# Side-chain replacements in a nanobody against a YlxR domain-containing protein

The target was a YlxR domain-containing protein from Bacillota.

Target sequence, possibly a single domain of the protein: MKTKKVPMRMCLSCRTMKPKKDLIRIVLSQDNKVLMDLTGKKNGRGAYICDDLECFLKAKKSRNIERTFSVVNDDIIYNDLEEYINRKR

Starting nanobody, numbered sequentially along the chain: QVQLQESGGGLVQPGGSLRLSCAASGFTFSDSFLSWVRQAPGEGREWVSVIDDDGDMKYYVDSVKGRFTIARDNVKNTLYLLMDSLKSDDTAVYYCAKRSVINIYGIKDYWGQGTQVTVSS

This is the structural model for those sequences.
Amino acid sequence: MKTKKVPMRMCLSCRTMKPKKDLIRIVLSQDNKVLMDLTGKKNGRGAYICDDLECFLKAKKSRNIERTFSVVNDDIIYNDLEEYINRKR
Amino acid sequence: QVQLQESGGGLVQPGGSLRLSCAASGFTFSDSFLSWVRQAPGEGREWVSVIDDDGDMKYYVDSVKGRFTIARDNVKNTLYLLMDSLKSDDTAVYYCAKRSVINIYGIKDYWGQGTQVTVSS
């Protein structure tokens, strides 16, 4: 039996540690725009959120993405996250 | 102890309506986000809708948008799901769900026994 260890990251919303592959990476670009990074290859400081509706809703209500990156309101990231999380549903 | 008890399910015809209720106790209801989750026969559990702690923000999966309405009464500690325009694909056991973070590795989901919704032609 082979077991592959995966990196763990904390979700901004629920504050629990999960495999990085189960989370959505969000990055602050050089242009001070907050973007989803589905490949993990975008340059910039990263943060992570669960791929589920509750953690998304908590993020939107608390504006934890803006606080994490010290940016002014950016509704684009919340719209992009909502669309992505709903893709399987 | 967290307790959730769903009710209001039943047998309805396509196009019909139902109102599900979830009586909650054992936690501060008004501080909690709550969800409806459903499980069709032979399927995994599917999140249907989420509501924030004061009811200002509500989210639905695309398959139920425009047909289902989530609501809460923080005085009665009760969560609701108003289901209109029901389809056979909505047939499932419906659960009220609450998530608690225990520690940095521990999440515990609470739900009740569920209530059966059957939509038959």

All structures and binding effects described here were computed, and none was measured.

## Val50→Asn and Asp53→Trp

As I read the prediction, Val50→Asn with Asp53→Trp was a large loss for binding relative to the starting design. In the binder's CDR2 loop, Val50 had rested against target Leu53, Glu54 and Leu57, while Asp53 had formed a salt bridge with target Lys61. The variant could not be placed reliably on the target. A polar amide among leucines and the removal of a charge pair were both plausible causes. The starting design remained the running best.

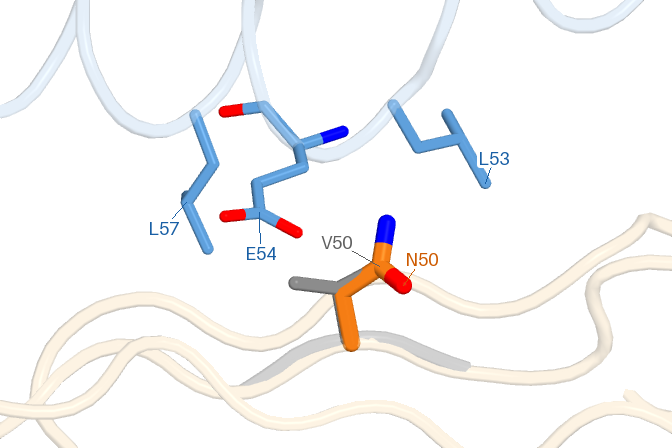
Val50→Asn is overlaid on the earlier pose, with the old side chain gray, the new one orange and target Leu53, Glu54 and Leu57 blue. In every panel, a dashed line is a polar contact in that particular model; only those that persist from model to model count as bonds in the text.

## Arg99→Ser

Predicted affinity following Arg99→Ser turned out much lower. Arg99, in CDR3, had formed a salt bridge with target Asp52 and lain against target Glu54. With serine, no dependable binding arrangement emerged, probably because a short, neutral side chain offered this acidic patch neither reach nor charge. Arginine was retained.

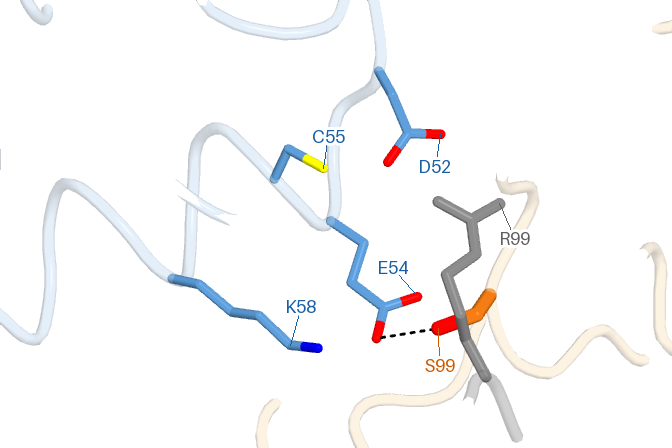
Arg99→Ser is shown with target Asp52, Glu54, Cys55 and Lys58.

## Asp54→Ser

The Asp54→Ser variant was expected to bind the target more tightly than the running best. Binder Asp54, in CDR2, had made a salt bridge with target Lys61, whereas serine only grazed that lysine, so the contacts alone did not explain the gain. Since binder Asp52 and Asp53 already paired with Lys61, removing a neighbouring carboxylate may have eased repulsion within the loop at little cost. The variant became the running best.

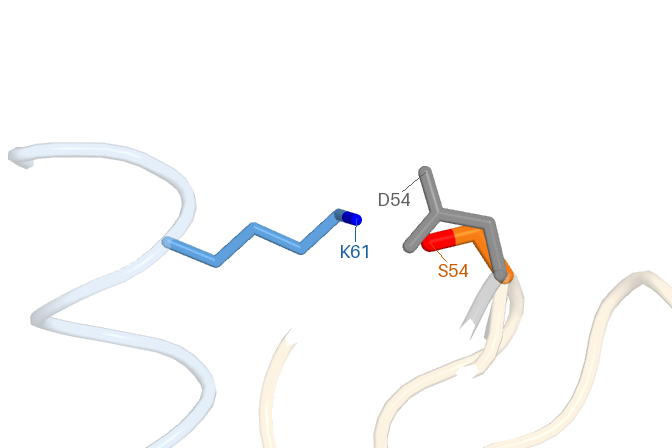
Asp54→Ser is shown beside target Lys61.

## Phe33→Tyr and Asp52→Tyr

For the variant with Phe33→Tyr and Asp52→Tyr, computed affinity fell far below that of the running best. Phe33, in CDR1, had contacted target Glu54, Leu57, Lys58 and Lys61, and binder Asp52 had lain against Lys61 in a salt bridge. The modelled complex became uncertain. Tyrosine added a hydroxyl at position 33 and exchanged charge for bulk at position 52, either of which could have disturbed the fit against this target helix. Neither was kept.

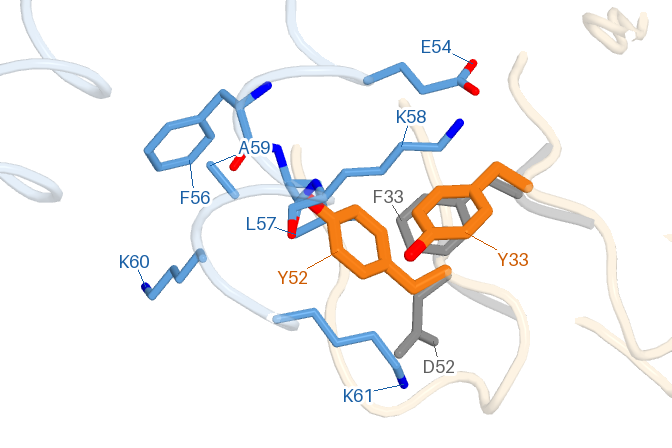
Phe33→Tyr and Asp52→Tyr are overlaid on the earlier pose, with target Glu54 and Phe56 through Lys61.

## Phe33→Asn and Ile107→Thr

To my eye, Phe33→Asn with Ile107→Thr was a heavy loss for predicted binding. The binder's Phe33 ring had covered target Leu57 and its helical neighbours, while Ile107, in CDR3, had leaned on target Cys14 and Thr16. No trustworthy complex was obtained. Both replacements substituted a smaller polar group for a hydrophobic one, suggesting lost nonpolar contact at one site or both. The pair was discarded.

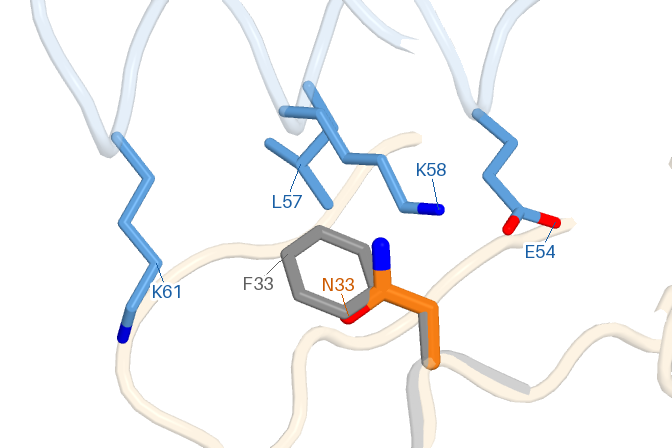
Phe33→Asn is superimposed on the earlier pose, with target Glu54, Leu57, Lys58 and Lys61.

## Asp52→Leu

Modelled affinity following Asp52→Leu turned out far lower. Binder Asp52 had supplied both close contact and a complementary charge to target Lys61, and with leucine the nanobody had no well-defined placement. Leucine is broadly similar in shape but uncharged, so this single replacement pointed to the carboxylate as the important feature. Unlike the aspartate at binder position 54, this one stayed.

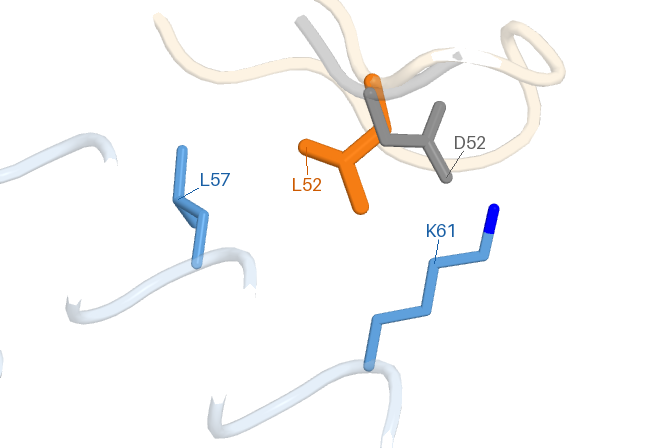
Asp52→Leu is shown with target Leu57 and Lys61.

## Val50→Ile and Gly106→Arg

The variant combining Val50→Ile and Gly106→Arg was predicted to bind more tightly than the running best. Ile50 met target Leu53, Glu54 and Leu57, just as valine had. In CDR3, Gly106 had brushed target Thr16, while Arg106 made no persistent contact with the target.

Elsewhere, the binder's framework residue Trp47 came to rest on target Leu53 and Arg89, and binder Ser54 gained a hydrogen bond to target Lys61. Binder Phe33 lost contact with that lysine, binder Tyr59 with target Phe56, and binder Lys65 gave up a salt bridge to target Glu82. The larger isoleucine may have filled the space beside the leucines more fully, although an indirect effect of Arg106 could not be excluded. Both replacements were carried forward.

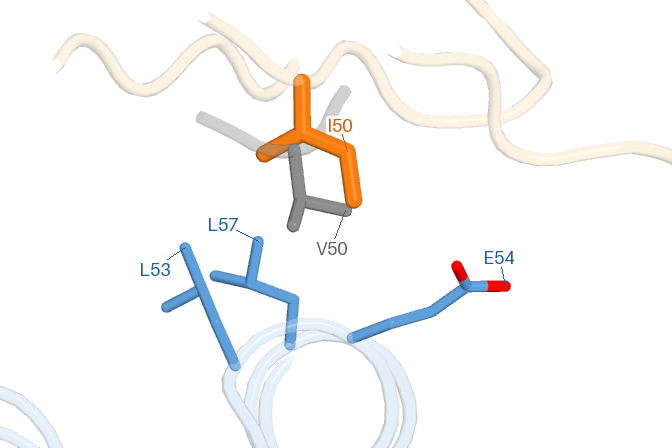
Val50→Ile is shown with target Leu53, Glu54 and Leu57.

## Arg99→Ser and Ile107→Leu

With Arg99→Ser and Ile107→Leu, predicted affinity fell steeply relative to the running best. Binder Arg99 had paired with target Asp52, and binder Ile107 had touched target Cys14 and Thr16, but the new contacts could not be assigned reliably. Arg99→Ser had already been damaging alone and could have accounted for the result, which therefore said little about leucine at position 107. Neither was adopted.

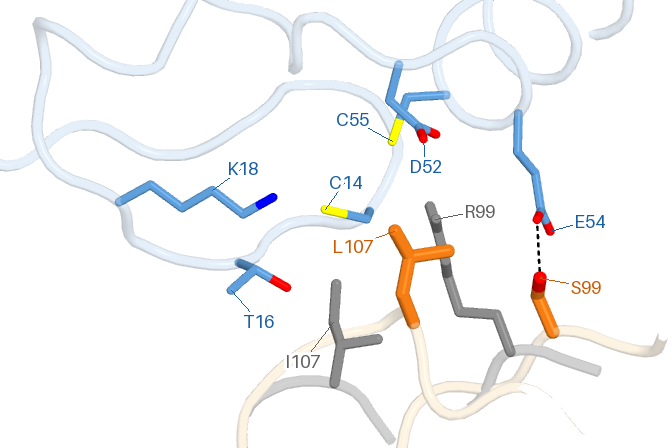
Arg99→Ser and Ile107→Leu are shown with target Cys14, Thr16, Lys18, Asp52, Glu54 and Cys55.

## Phe33→Lys and Ile104→Leu

In my reading, Phe33→Lys with Ile104→Leu was a major loss for computed binding. Binder Phe33 had sat against target Glu54, Leu57 and Lys58, and Ile104, in CDR3, had shared a backbone-to-backbone hydrogen bond with target Met17. The variant's position on the target was unresolved. Lysine seemed the likelier cause, since it removed the ring and put positive charge near target Lys58, but the replacements were not tested separately. Both were dropped.

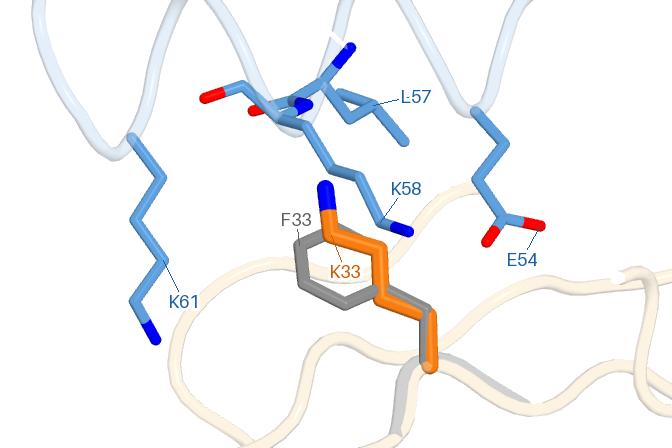
Phe33→Lys is overlaid on the earlier pose, with target Glu54, Leu57, Lys58 and Lys61.

## Phe29→Ile and Ile104→Ala

Predicted affinity following Phe29→Ile and Ile104→Ala turned out lower. Position 29, in CDR1, had no lasting target contact with either side chain, and Ala104 preserved the main-chain hydrogen bond to target Met17. Further away, binder Trp47 lost contact with target Arg89. The contacts at the replaced sites did not explain the decline, which might have reflected altered support for either loop. The running best was unchanged.

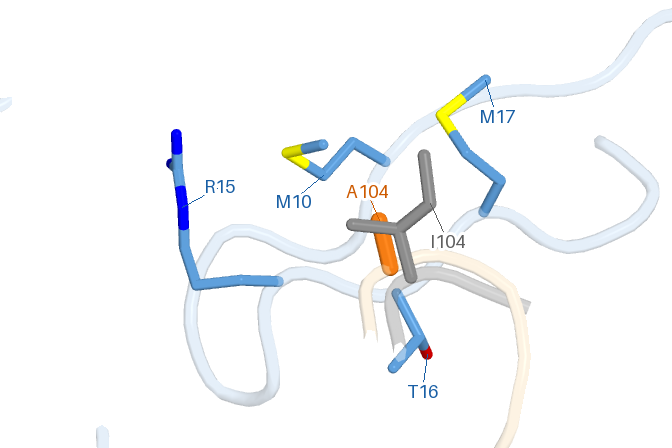
Ile104→Ala is shown with target Met10, Arg15, Thr16 and Met17.

## Met57→Trp

The Met57→Trp variant was expected to bind much less tightly than the running best. Met57, in CDR2, had stretched across target Leu57, Lys60 and Lys61, whereas tryptophan yielded no credible complex. Flexible methionine can adapt to a leucine and the aliphatic stems of lysines, and a broad, rigid indole probably could not fit the same space. Methionine was kept.

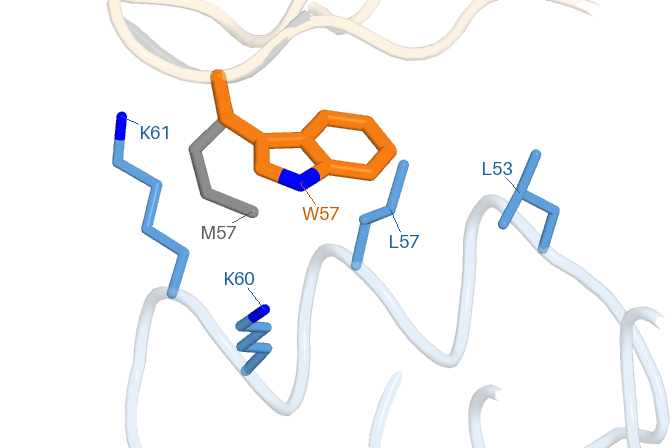
Met57→Trp is superimposed on the earlier pose, with target Leu53, Leu57, Lys60 and Lys61.

## Arg99→Asn

For the Arg99→Asn variant, modelled affinity fell sharply relative to the running best. Where arginine had engaged target Asp52 and Glu54, asparagine left the binding geometry in doubt. Like serine, it can form hydrogen bonds but is short and neutral, which strengthened the inference that this patch called for length and positive charge. The replacement was rejected.

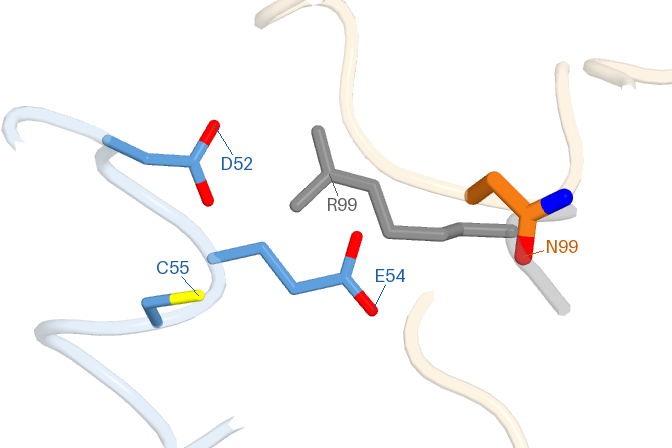
Arg99→Asn is shown with target Asp52, Glu54 and Cys55.

## Ile50→Arg and Ser54→Tyr

As I saw it, Ile50→Arg with Ser54→Tyr was a large predicted loss for binding. Binder Ile50 had nestled against target Leu53, Glu54 and Leu57, and binder Ser54 had hydrogen-bonded to target Lys61. No reliable arrangement was found for the variant. Burying a long, charged side chain beside the leucines was probably costly, and tyrosine may have crowded the lysine. Neither was carried forward.

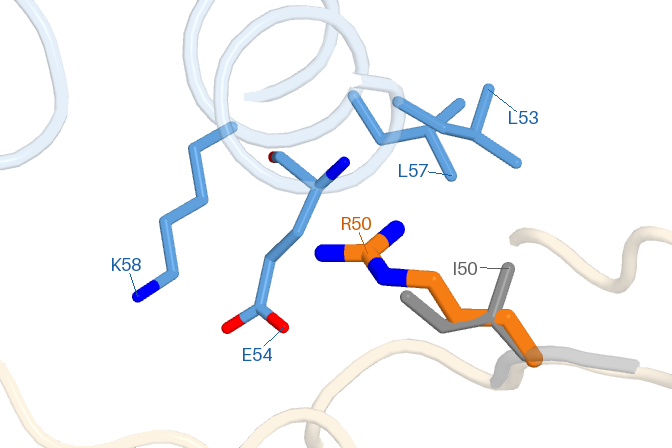
Ile50→Arg is overlaid on the earlier pose, with target Leu53, Glu54, Leu57 and Lys58.

## Asp52→Trp

Computed affinity following Asp52→Trp turned out much lower. The replacement removed the carboxylate that had paired with target Lys61, and the interface could no longer be modelled with confidence. Bulk may have contributed, but the simplest explanation shared by tyrosine, leucine and tryptophan was the missing negative charge. Binder Asp52 was retained.

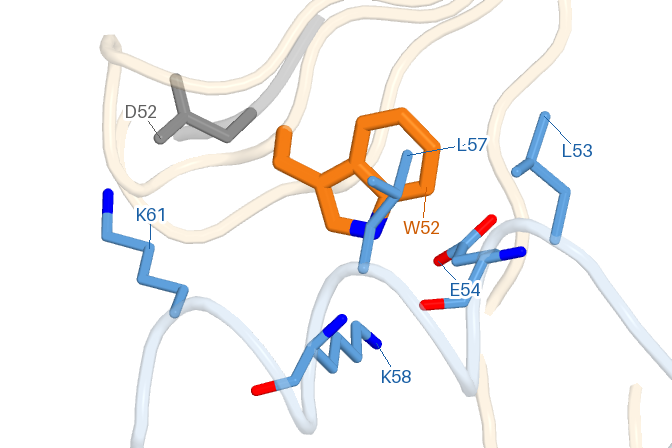
Asp52→Trp is superimposed on the earlier pose, with target Leu53, Glu54, Leu57, Lys58 and Lys61.

## Asp53→Ile and Tyr105→His

The variant carrying Asp53→Ile and Tyr105→His was predicted to bind far less tightly than the running best. Binder Asp53 had formed a salt bridge with target Lys61, and Tyr105, in CDR3, had lain against target Met17. The new placement was uncertain. The lost charge, a smaller and more polar ring beside methionine, or both could have been responsible. The pair was set aside.

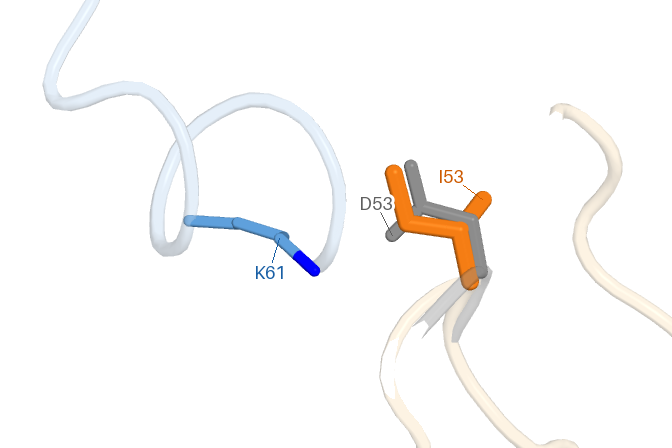
Asp53→Ile is overlaid on the earlier pose, beside target Lys61.

## Tyr59→Arg

For the Tyr59→Arg variant, predicted affinity rose relative to the running best. Tyr59, in CDR2, had by this stage rested on target Leu53 and Leu57. Arginine preserved those contacts and added a salt bridge to target Glu82, although it also approached the like charge of target Lys60. Its long stem apparently stood in for the ring, while the new charge pair seemed to outweigh any repulsion. This variant became the running best.

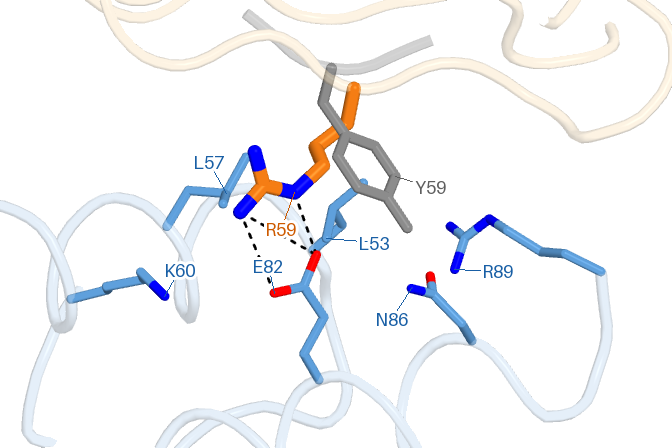
Tyr59→Arg is shown with target Leu53, Leu57, Lys60, Glu82, Asn86 and Arg89.

## Asp53→Gln and Arg99→His

I read Asp53→Gln with Arg99→His as a severe loss for modelled binding. In the running best, binder Asp53 paired with target Lys61, and binder Arg99 now formed salt bridges with both target Asp52 and Glu54. The variant gave no convincing complex. Glutamine is neutral and histidine largely so, making lost charge pairing plausible at either site. Neither replacement was kept.

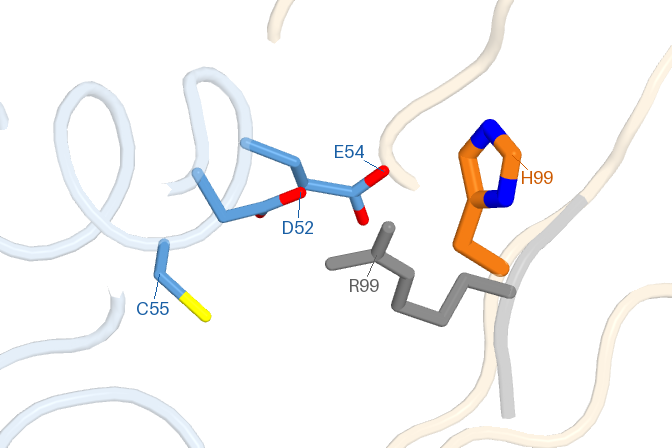
Arg99→His is overlaid on the earlier pose, with target Asp52, Glu54 and Cys55.

## Ile104→Val and Tyr105→Phe

Predicted affinity following Ile104→Val and Tyr105→Phe turned out essentially unchanged. Binder Val104 maintained the backbone hydrogen bond with target Met17, and Phe105 lay against that methionine as tyrosine had. The extra carbon of isoleucine and the tyrosine hydroxyl thus appeared dispensable. The running best stayed as it was.

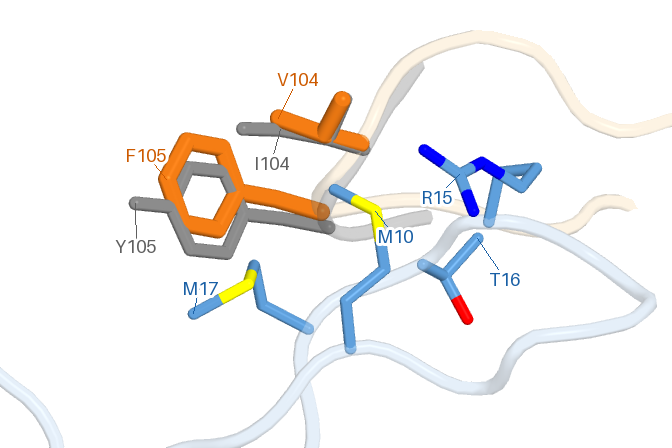
Ile104→Val and Tyr105→Phe are shown with target Met10, Arg15, Thr16 and Met17.

## The design with Val50→Ile, Asp54→Ser, Tyr59→Arg and Gly106→Arg

The overall best design carried these four replacements. It was predicted to bind far better than the starting nanobody, through a confidently modelled interface.

Final sequence: QVQLQESGGGLVQPGGSLRLSCAASGFTFSDSFLSWVRQAPGEGREWVSIIDDSGDMKRYVDSVKGRFTIARDNVKNTLYLLMDSLKSDDTAVYYCAKRSVINIYRIKDYWGQGTQVTVSS

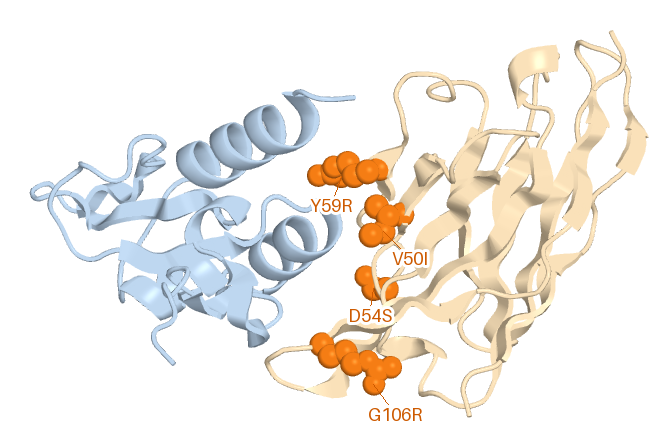
The whole final complex is shown with the target pale blue, the binder pale orange and the side chains that differ from the start as orange spheres.

The predictions favored a binder that combined nonpolar contact around target Leu53 and Leu57 with complementary charges nearby. On the binder, the nonpolar surface came from aromatic Phe33 and Trp47, branched Ile50 and flexible Met57, although the benefit of Ile50 was never separated from that of Arg106. The preferred charges were aspartates at binder positions 52 and 53 for target Lys61, Arg99 for target Asp52 and Glu54, and Arg59 for target Glu82. At binder position 54, neutral serine was favored over another aspartate. In CDR3, Ile107 covered target Cys14 and Thr16, while the backbone of position 104 and an aromatic ring at 105 met target Met17, with valine and phenylalanine tolerated there together.

The clearest things to avoid, on the evidence of single replacements, were loss of charge at binder positions 52 or 99 and tryptophan at 57. The predictions also disfavored polar or charged side chains at binder positions 33 and 50 and neutral ones at 53, though these were only ever tried alongside another replacement.